Researcher: The nanobody covers a largely helical patch on nitrogen regulatory protein P-II from Nitrososphaerota. Both chains are numbered sequentially, without an antibody numbering scheme.

Target: MKRIEAIIPSNRLNLIVAAIEEMGVSGITTIESKGRGKAARPSLRSSRGTSTQIAEYNSLITIITIVEDSRVDQIIGTILNVASTGSSGDGKIFISSVDDIIDIQTKKKDIV

Starting nanobody: EVQLVESGGGLVQAGGSLRLSCVASGIIIEKKALAWYRQPPGNERDWVATIFLEVLTYADSVKGRFTVSRDNAKNTLYLQMNSLEPEDTATYYCWDGRNKIWGQGTLVTVSS

This is the structural model for those sequences.
């Protein structure tokens, strides 16, 4: 099993979640966060146009799902296709191994 | 009951082309995420391509050579495979992620 954690701009959440759900992942967790990466931060401009401010943090959503190893590339490929604009600030995907899954209801090791 | 039936596999020389078909029943494929996977002899299943709505996503190993498409009137998913290489030799499967249904597979053998 692999844990996929995608940190993406918030405006892409609904499309990515819809795509991943149709692919039959067992569960999706979302976490609203603020991040500061090496990419240029968006400029904030007053409605009067008199000043420009740099946002301290970008608004980001983290999507977490756990999938079978054989489906990792499909899920990653879909997230990239939907989310990538080629610009800085598109986000990052983190992939980690999951050694064990324990179902709290059954108290037994489980597979997604 | 959802059922997927692949066809169109066979023996082809390197550089050749094949078109695979996956006929679906029990679902209407127009708005579903469907995928092609392949299992090389003695290896795990690998993702090949996904279609979801107008979004087409490909594994890097097949980009520019393979094209996924569907015919909604025939409820059929296609995989057009061009410029075939011996490394493309595998059993090819259609996958419905929402229902967790595999087809029976169709064997493609690419001779050098």
């Amino acid at each position: 099993m692999k844990r996929i954690e995608a940190i993406i701009p918030s405006n892409r959440l609904n499309l990515i979640v819809a795509a991943i759900e149709e692919m039959g992942v067992s569960g999706i967790t979302t976490i609203e966060s603020k991040g500061r990466g090496k990419a240029a931060r968006p400029s904030l401009r007053s409605s009067r146009g008199t000043s420009t401010q740099i946002a301290e943090y970008n608004s980001l959503i983290t999507i977490i799902t756990i999938v079978e190893d054989s489906r990792v590339d499909q899920i990653i490929g879909t997230i990239l296709n939907v989310a990538s604009t080629g610009s800085s600030g598109d986000g990052k995907i983190f992939i980690s191994s999951v050694d064990d899954i324990i179902d709290i209801q059954t108290k037994k090791k489980d597979i997604v | 009951e959802v059922q997927l039936v692949e066809s169109g596999g066979g023996l082809v020389q390197a550089g050749g082309s094949l078109r695979l078909s996956c006929v679906a029943s029990g679902i209407i494929i127009e708005k579903k995420a469907l995928a092609w996977y392949r299992q090389p002899p003695g290896n795990e299943r690998d993702w090949v391509a996904t279609i979801f709505l107008e979004v087409l996503t490909y594994a890097d190993s097949v980009k520019g050579r393979f094209t996924v498409s569907r015919d909604n009137a025939k409820n059929t998913l296609y995989l057009q495979m061009n410029s075939l290489e011996p490394e493309d030799t595998a059993t090819y499967y259609c996958w419905d992620g929402r229902n967790k249904i595999w087809g029976q597979g169709t064997l493609v053998t690419v001779s050098s």

What holds them together?

Modeller: Everything said here about binding, structures and outcomes alike, is computed rather than measured. The binder's CDR1 and CDR3 meet target Glu22, its CDR2 spans target Ala18, Ala19 and Asn81, and framework residues Tyr37 and Trp47 lie against target Gln74.

Researcher: What does p.Thr50Ile + p.Leu56Ser + p.Gly97Asp do to the binder?

Modeller: It is strongly disfavored by the calculation, with no reliable pose. Isoleucine cannot make Thr50's hydrogen bond to target Gln74, and aspartate brings negative charge near target Glu22. Either could hurt, but the mutations are not separated.

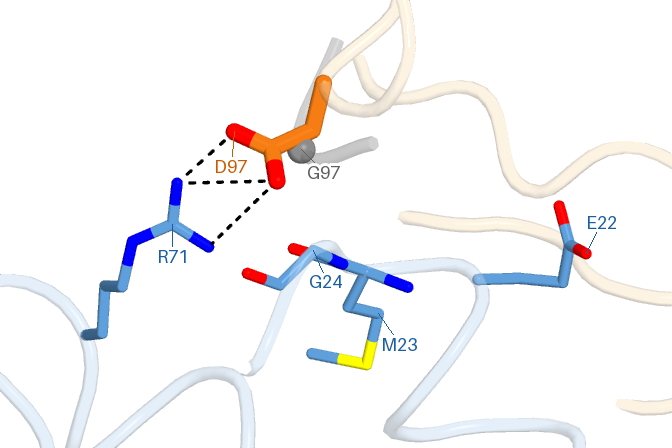
Close-up of p.Gly97Asp near target Glu22, Met23 and Gly24, with the old side chain gray, the new one orange and target residues blue. Throughout, dashed lines are the polar contacts of just the one model drawn; the description keeps to bonds found in a majority of the models.

Researcher: And p.Leu56Gly + p.Gly97Asp + p.Arg98Pro?

Modeller: The calculation heavily disfavors this too, and finds no trustworthy pose. Arg98 makes a salt bridge and a backbone hydrogen bond with target Glu22. Proline has neither the charge nor a backbone NH, though the other mutations may share the blame. The starting design stays.

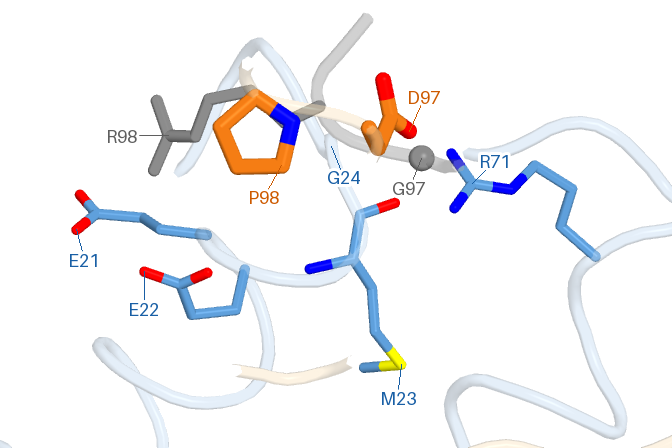
The mutations p.Arg98Pro + p.Gly97Asp near target Glu21, Glu22 and Gly24.

Researcher: What about p.Ile28Thr + p.Val55Ile + p.Arg98Lys?

Modeller: This step is favored and becomes the best design so far. Val55 touched target Asn81, whereas the longer Ile55 reaches the hydrophobic Leu15 and Val82. Lys98 keeps the bonds to target Glu22 but loses one to the Glu21 backbone. Position 28 makes no lasting contact either way. Better hydrophobic packing is a plausible, unisolated cause.

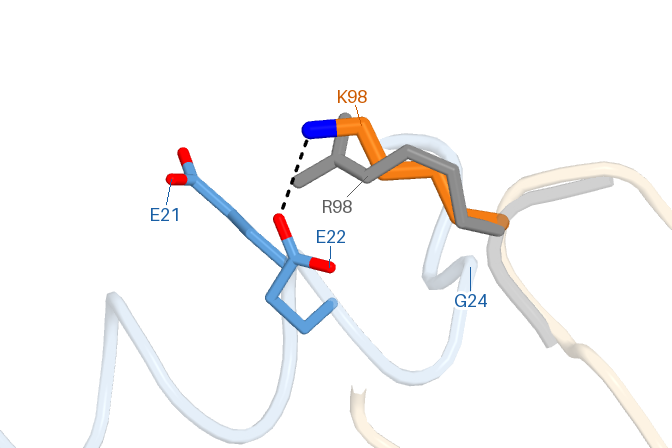
The mutation p.Arg98Lys beside target Glu21, Glu22 and Gly24.

Researcher: On that design, how does p.Ala33Gly + p.Phe52Ser + p.Gly97Met fare?

Modeller: The calculation favors it, so all three carry forward. Gly33 trades packing for a backbone-to-backbone hydrogen bond with target Glu22. Where Phe52 lay across target Ala18, Ala19 and Glu22, Ser52 bonds to the Ala19 backbone and touches Met23. Met97 packs against target Met23 and Gln74, and binder Leu53 now meets both alanines. Binder Thr50 loses its bond to Gln74. Smaller side chains may let the loops settle closer.

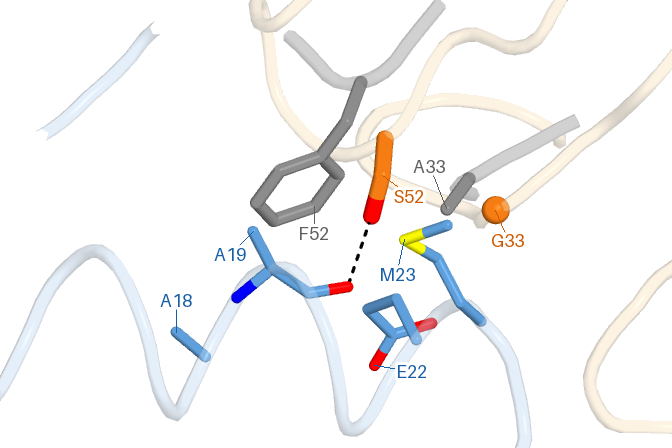
The mutations p.Phe52Ser + p.Ala33Gly against target Ala18, Ala19, Glu22 and Met23.

Researcher: What comes of p.Lys31Gln + p.Lys32Arg + p.Gly33Leu?

Modeller: It is sharply disfavored, and no dependable pose emerges. The two lysines only graze target Glu22, while Gly33 bonds to its backbone, so crowding by leucine is a reasonable suspect.

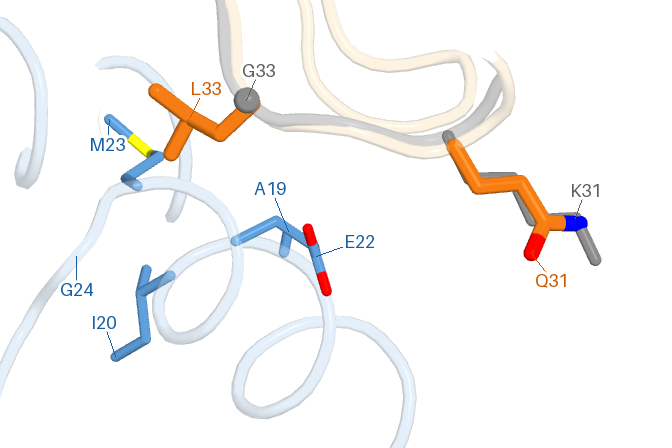
The mutations p.Gly33Leu + p.Lys31Gln, laid onto the earlier design's pose, near target Glu22 and Met23.

Researcher: And p.Ser52Leu alone?

Modeller: The calculation strongly disfavors it. Leucine touches target Ala19 and Glu22 but cannot make serine's hydrogen bond. Binder Gly33 also loses its backbone bond, and Leu53 leaves the target alanines. Some earlier contacts with target Gln74 return, yet the extra bulk seems to prop the loops away from the helix.

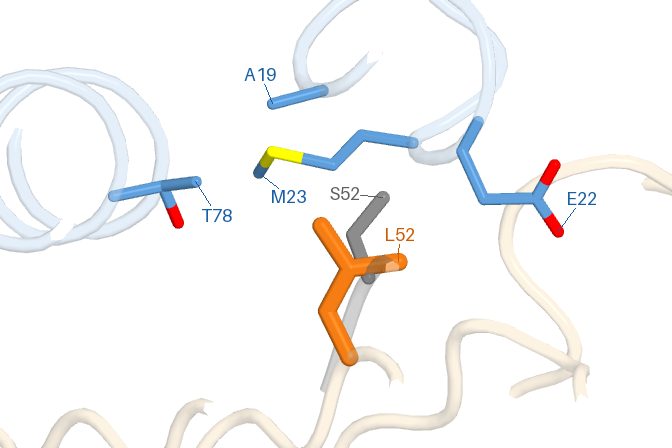
The mutation p.Ser52Leu beside target Ala19, Glu22 and Met23.

Researcher: How about p.Lys32Glu + p.Ile55Ser + p.Thr57Asn?

Modeller: That combination is heavily disfavored, without a credible pose. Ile55 packs against target Leu15, Thr78 and Val82, and Thr57 hydrogen-bonds to target Thr78 and Asn81. The step alters both while placing an acid near target Glu22, so several causes are possible.

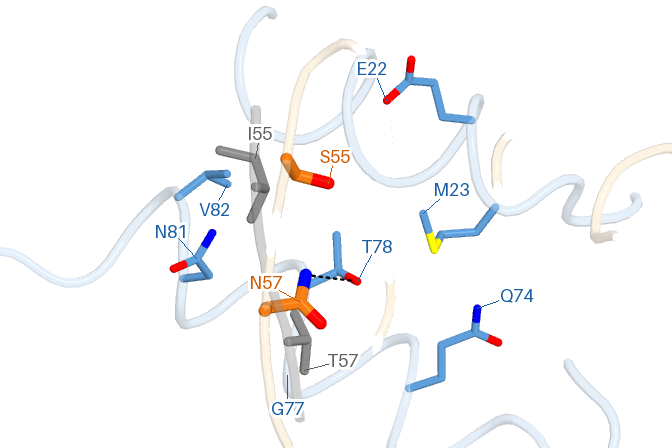
The mutations p.Thr57Asn + p.Ile55Ser near target Thr78, Asn81 and Val82.

Researcher: What happens with p.Ile55Tyr + p.Thr57Glu + p.Lys98Arg?

Modeller: The calculation disfavors it by a wide margin and cannot place the binder with confidence. Tyrosine may be too large for Ile55's site, and glutamate may fit poorly where the short Thr57 rests on target Gly77.

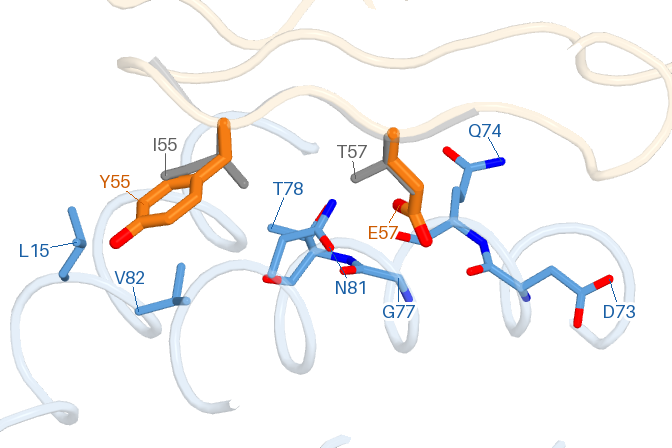
The mutations p.Ile55Tyr + p.Thr57Glu, laid onto the earlier design's pose, near target Gly77, Thr78 and Val82.

Researcher: What does p.Gly33Lys do by itself?

Modeller: It is strongly disfavored, leaving no reliable pose. Lysine might seem a good partner for target Glu22, but Gly33 meets that residue backbone to backbone. There is probably no room for a long side chain, whatever its charge.

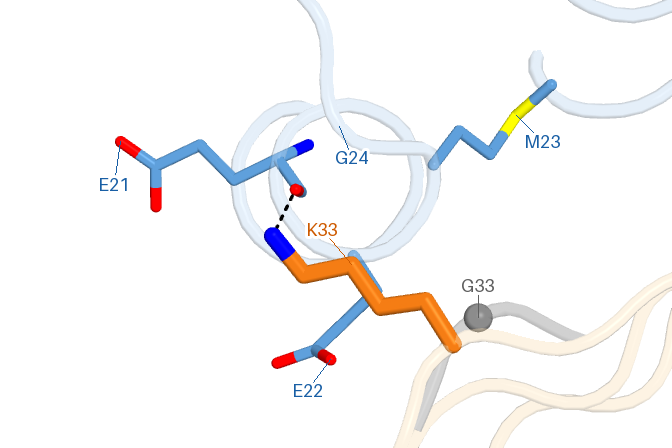
The mutation p.Gly33Lys near target Glu21, Glu22 and Met23.

Researcher: And p.Ile55Ser by itself?

Modeller: The calculation again gives a heavily disfavored result with no settled pose. Small, polar serine presumably cannot cover target Leu15 and Val82 as isoleucine does. This mutation could alone account for the earlier combination containing it.

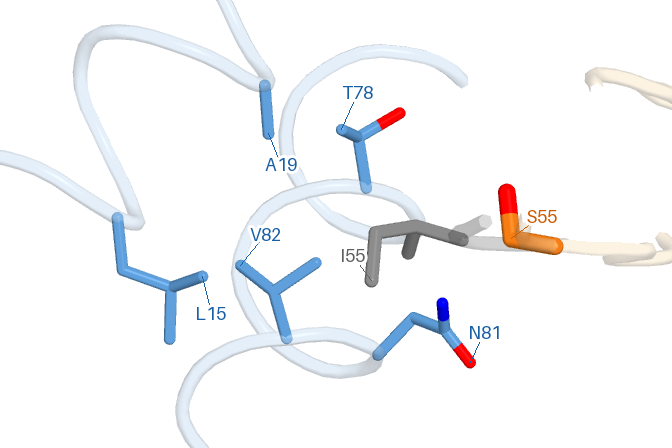
The mutation p.Ile55Ser facing target Leu15, Thr78 and Val82.

Researcher: What about p.Ile55Asn + p.Leu56Asn + p.Lys98Arg?

Modeller: This is sharply disfavored, and the pose is uncertain. Leu56 bonds to target Asn81 through its backbone, which asparagine could also do. Suspicion falls more on Asn55, a polar amide facing hydrophobic target residues.

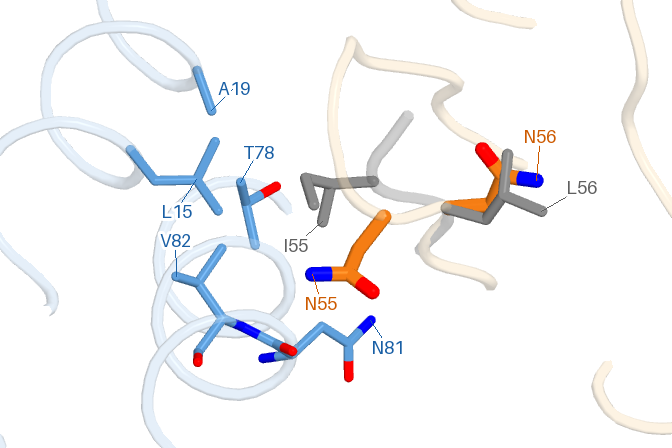
The mutations p.Ile55Asn + p.Leu56Asn, laid onto the earlier design's pose, near target Leu15, Asn81 and Val82.

Researcher: How does p.Ile55Trp fare?

Modeller: The calculation strongly disfavors it, with no convincing pose. Hydrophobicity is apparently not enough: the broad, rigid ring probably cannot fit where isoleucine sits among target Leu15, Thr78 and Val82.

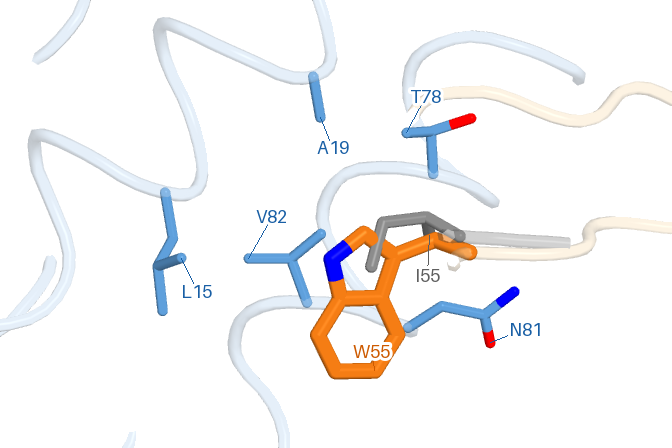
The mutation p.Ile55Trp near target Leu15, Thr78 and Val82.

Researcher: And p.Ser52Phe + p.Leu56Asn + p.Trp95Glu?

Modeller: This is disfavored, though less severely. Glu95 forms a salt bridge with target Arg71, which tryptophan only brushed, and Asn56 keeps the backbone bond to target Asn81. But Phe52 gives up the hydrogen bond to target Ala19. As with Leu52, binder Leu53 loses its packing and Gly33 its backbone-to-backbone bond, although another bond to Glu22 forms. Bulk at 52 may outweigh the new salt bridge.

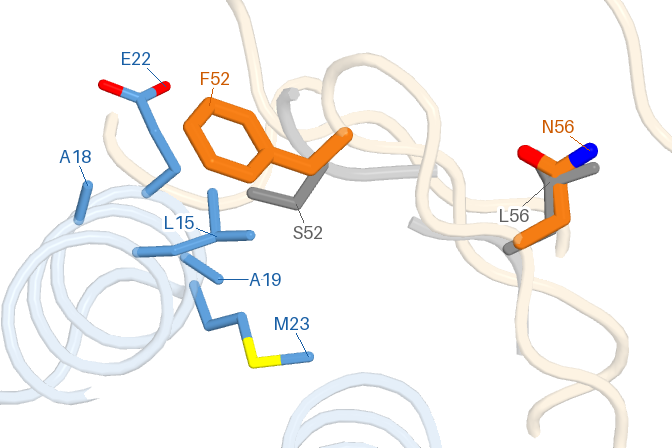
The mutations p.Ser52Phe + p.Leu56Asn, with target Ala18, Ala19 and Glu22.

Researcher: What comes of p.Gly33Thr + p.Ser52Trp + p.Met97Leu?

Modeller: The calculation heavily disfavors it and yields no dependable pose. Both small residues next to target Ala19 and Glu22 grow, which likely crowds the interface. The effect of changing Met97's packing on target Met23 cannot be separated out.

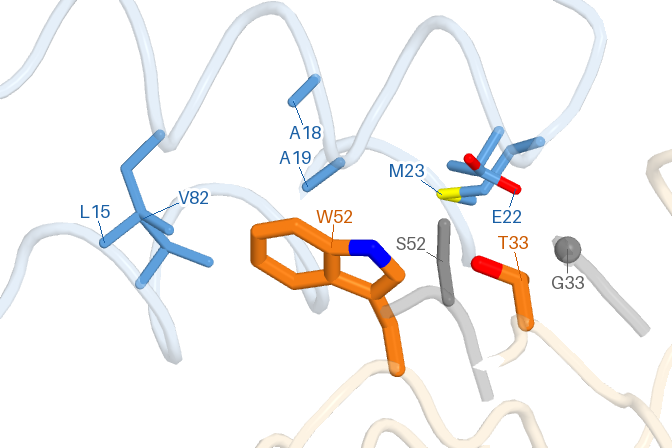
The mutations p.Ser52Trp + p.Gly33Thr near target Ala19, Glu22 and Met23.

Researcher: What does p.Thr50His do?

Modeller: It is favored by the calculation and gives a new best design so far. Thr50 was only packing on target Met23. Histidine keeps that contact, reaches target Gln74 and hydrogen-bonds to Thr78. Its polar ring seems to suit a spot with both hydrophobic and polar neighbors, linking the two helices.

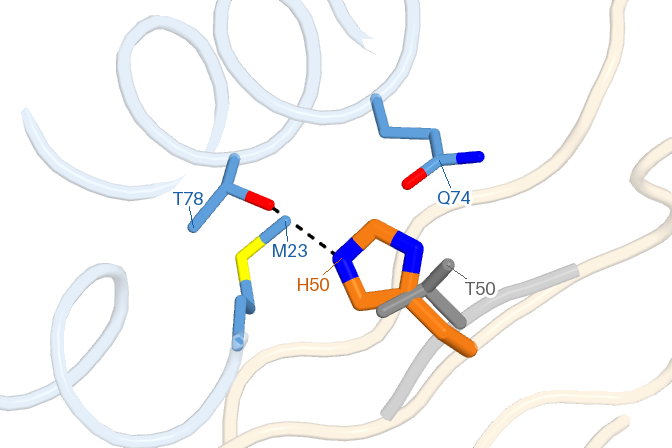
The mutation p.Thr50His among target Met23, Gln74 and Thr78.

Researcher: And p.Lys98Arg on that design?

Modeller: The calculation is essentially indifferent, so lysine stays. Both residues form the salt bridge with target Glu22 and touch Gly24, suggesting that the positive charge matters more than its shape. Arginine was therefore probably not the main problem in the earlier combinations.

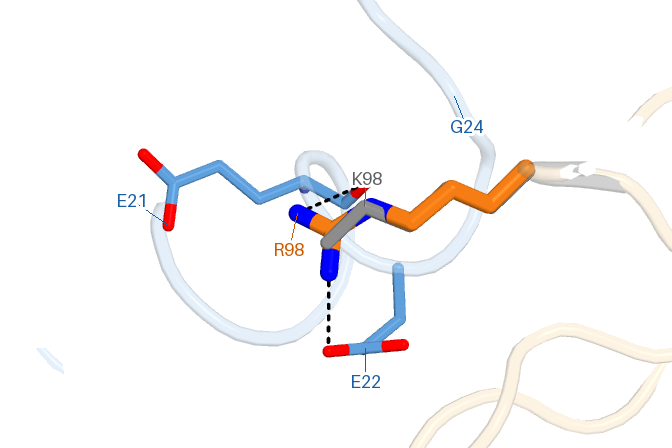
The mutation p.Lys98Arg beside target Glu21, Glu22 and Gly24.

Researcher: How about p.Gly33Lys + p.His50Pro + p.Leu56Ile?

Modeller: It is strongly disfavored, with no trustworthy pose. Lys33 was already damaging alone, and proline removes the histidine that bonds to target Thr78 and may distort the binder's strand. Little can be inferred about Ile56.

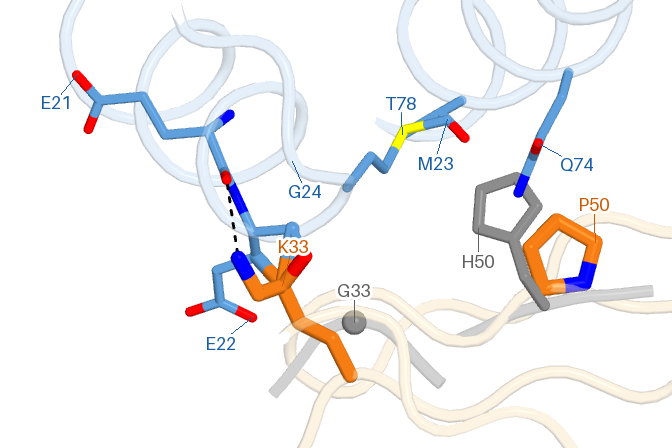
The mutations p.His50Pro + p.Gly33Lys near target Glu22, Met23 and Thr78.

Researcher: And p.Ser52Arg + p.Leu53Ile + p.Ile55Gln?

Modeller: The calculation disfavors this by a large margin, and no reliable pose appears. Arginine adds bulk where serine bonds to target Ala19, glutamine puts a polar group by target Val82, and Ile53 reshapes the residue covering the target alanines. Their shares are unresolved.

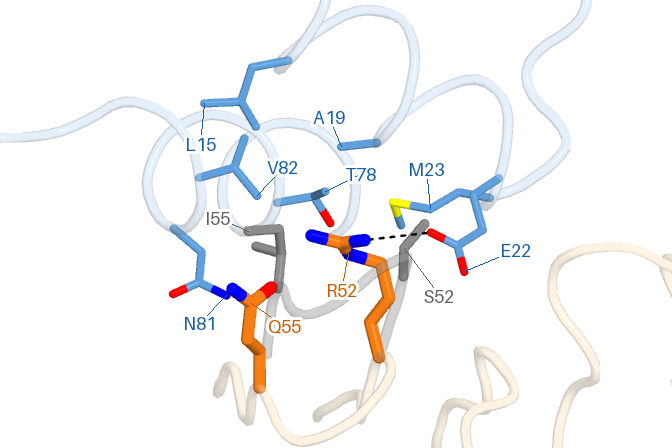
The mutations p.Ser52Arg + p.Ile55Gln near target Ala19, Glu22 and Val82.

Researcher: Which design is best overall?

Modeller: The one carrying p.Ile28Thr + p.Ala33Gly + p.Thr50His + p.Phe52Ser + p.Val55Ile + p.Gly97Met + p.Arg98Lys. The calculation strongly favors it over the start and predicts its interface with confidence.

Its sequence: EVQLVESGGGLVQAGGSLRLSCVASGITIEKKGLAWYRQPPGNERDWVAHISLEILTYADSVKGRFTVSRDNAKNTLYLQMNSLEPEDTATYYCWDMKNKIWGQGTLVTVSS

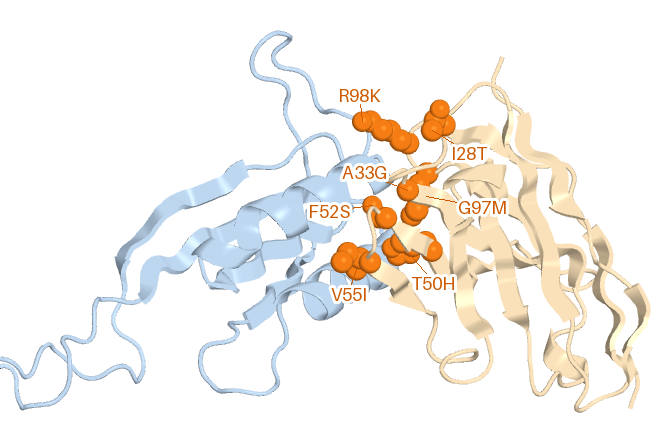
The whole final complex, with the target pale blue, the binder pale orange and side chains that differ from the start as orange spheres.

Researcher: So what does this target want from a binder?

Modeller: The predictions favor a close approach to target Ala19 and Glu22, with glycine at binder position 33, serine at 52 and Leu53 covering the alanines. They favor lysine or arginine at 98 for target Glu22, histidine at 50 for Met23, Gln74 and Thr78, and a medium aliphatic side chain, isoleucine, at 55 by Val82. Binder Met97 covers target Met23, Thr57 and the backbone of 56 bond to Asn81, and Tyr37 and Trp47 hold Gln74, though none of these is tested alone. The predictions argue against bulk at 33 or 52, and against small polar or large aromatic side chains at 55.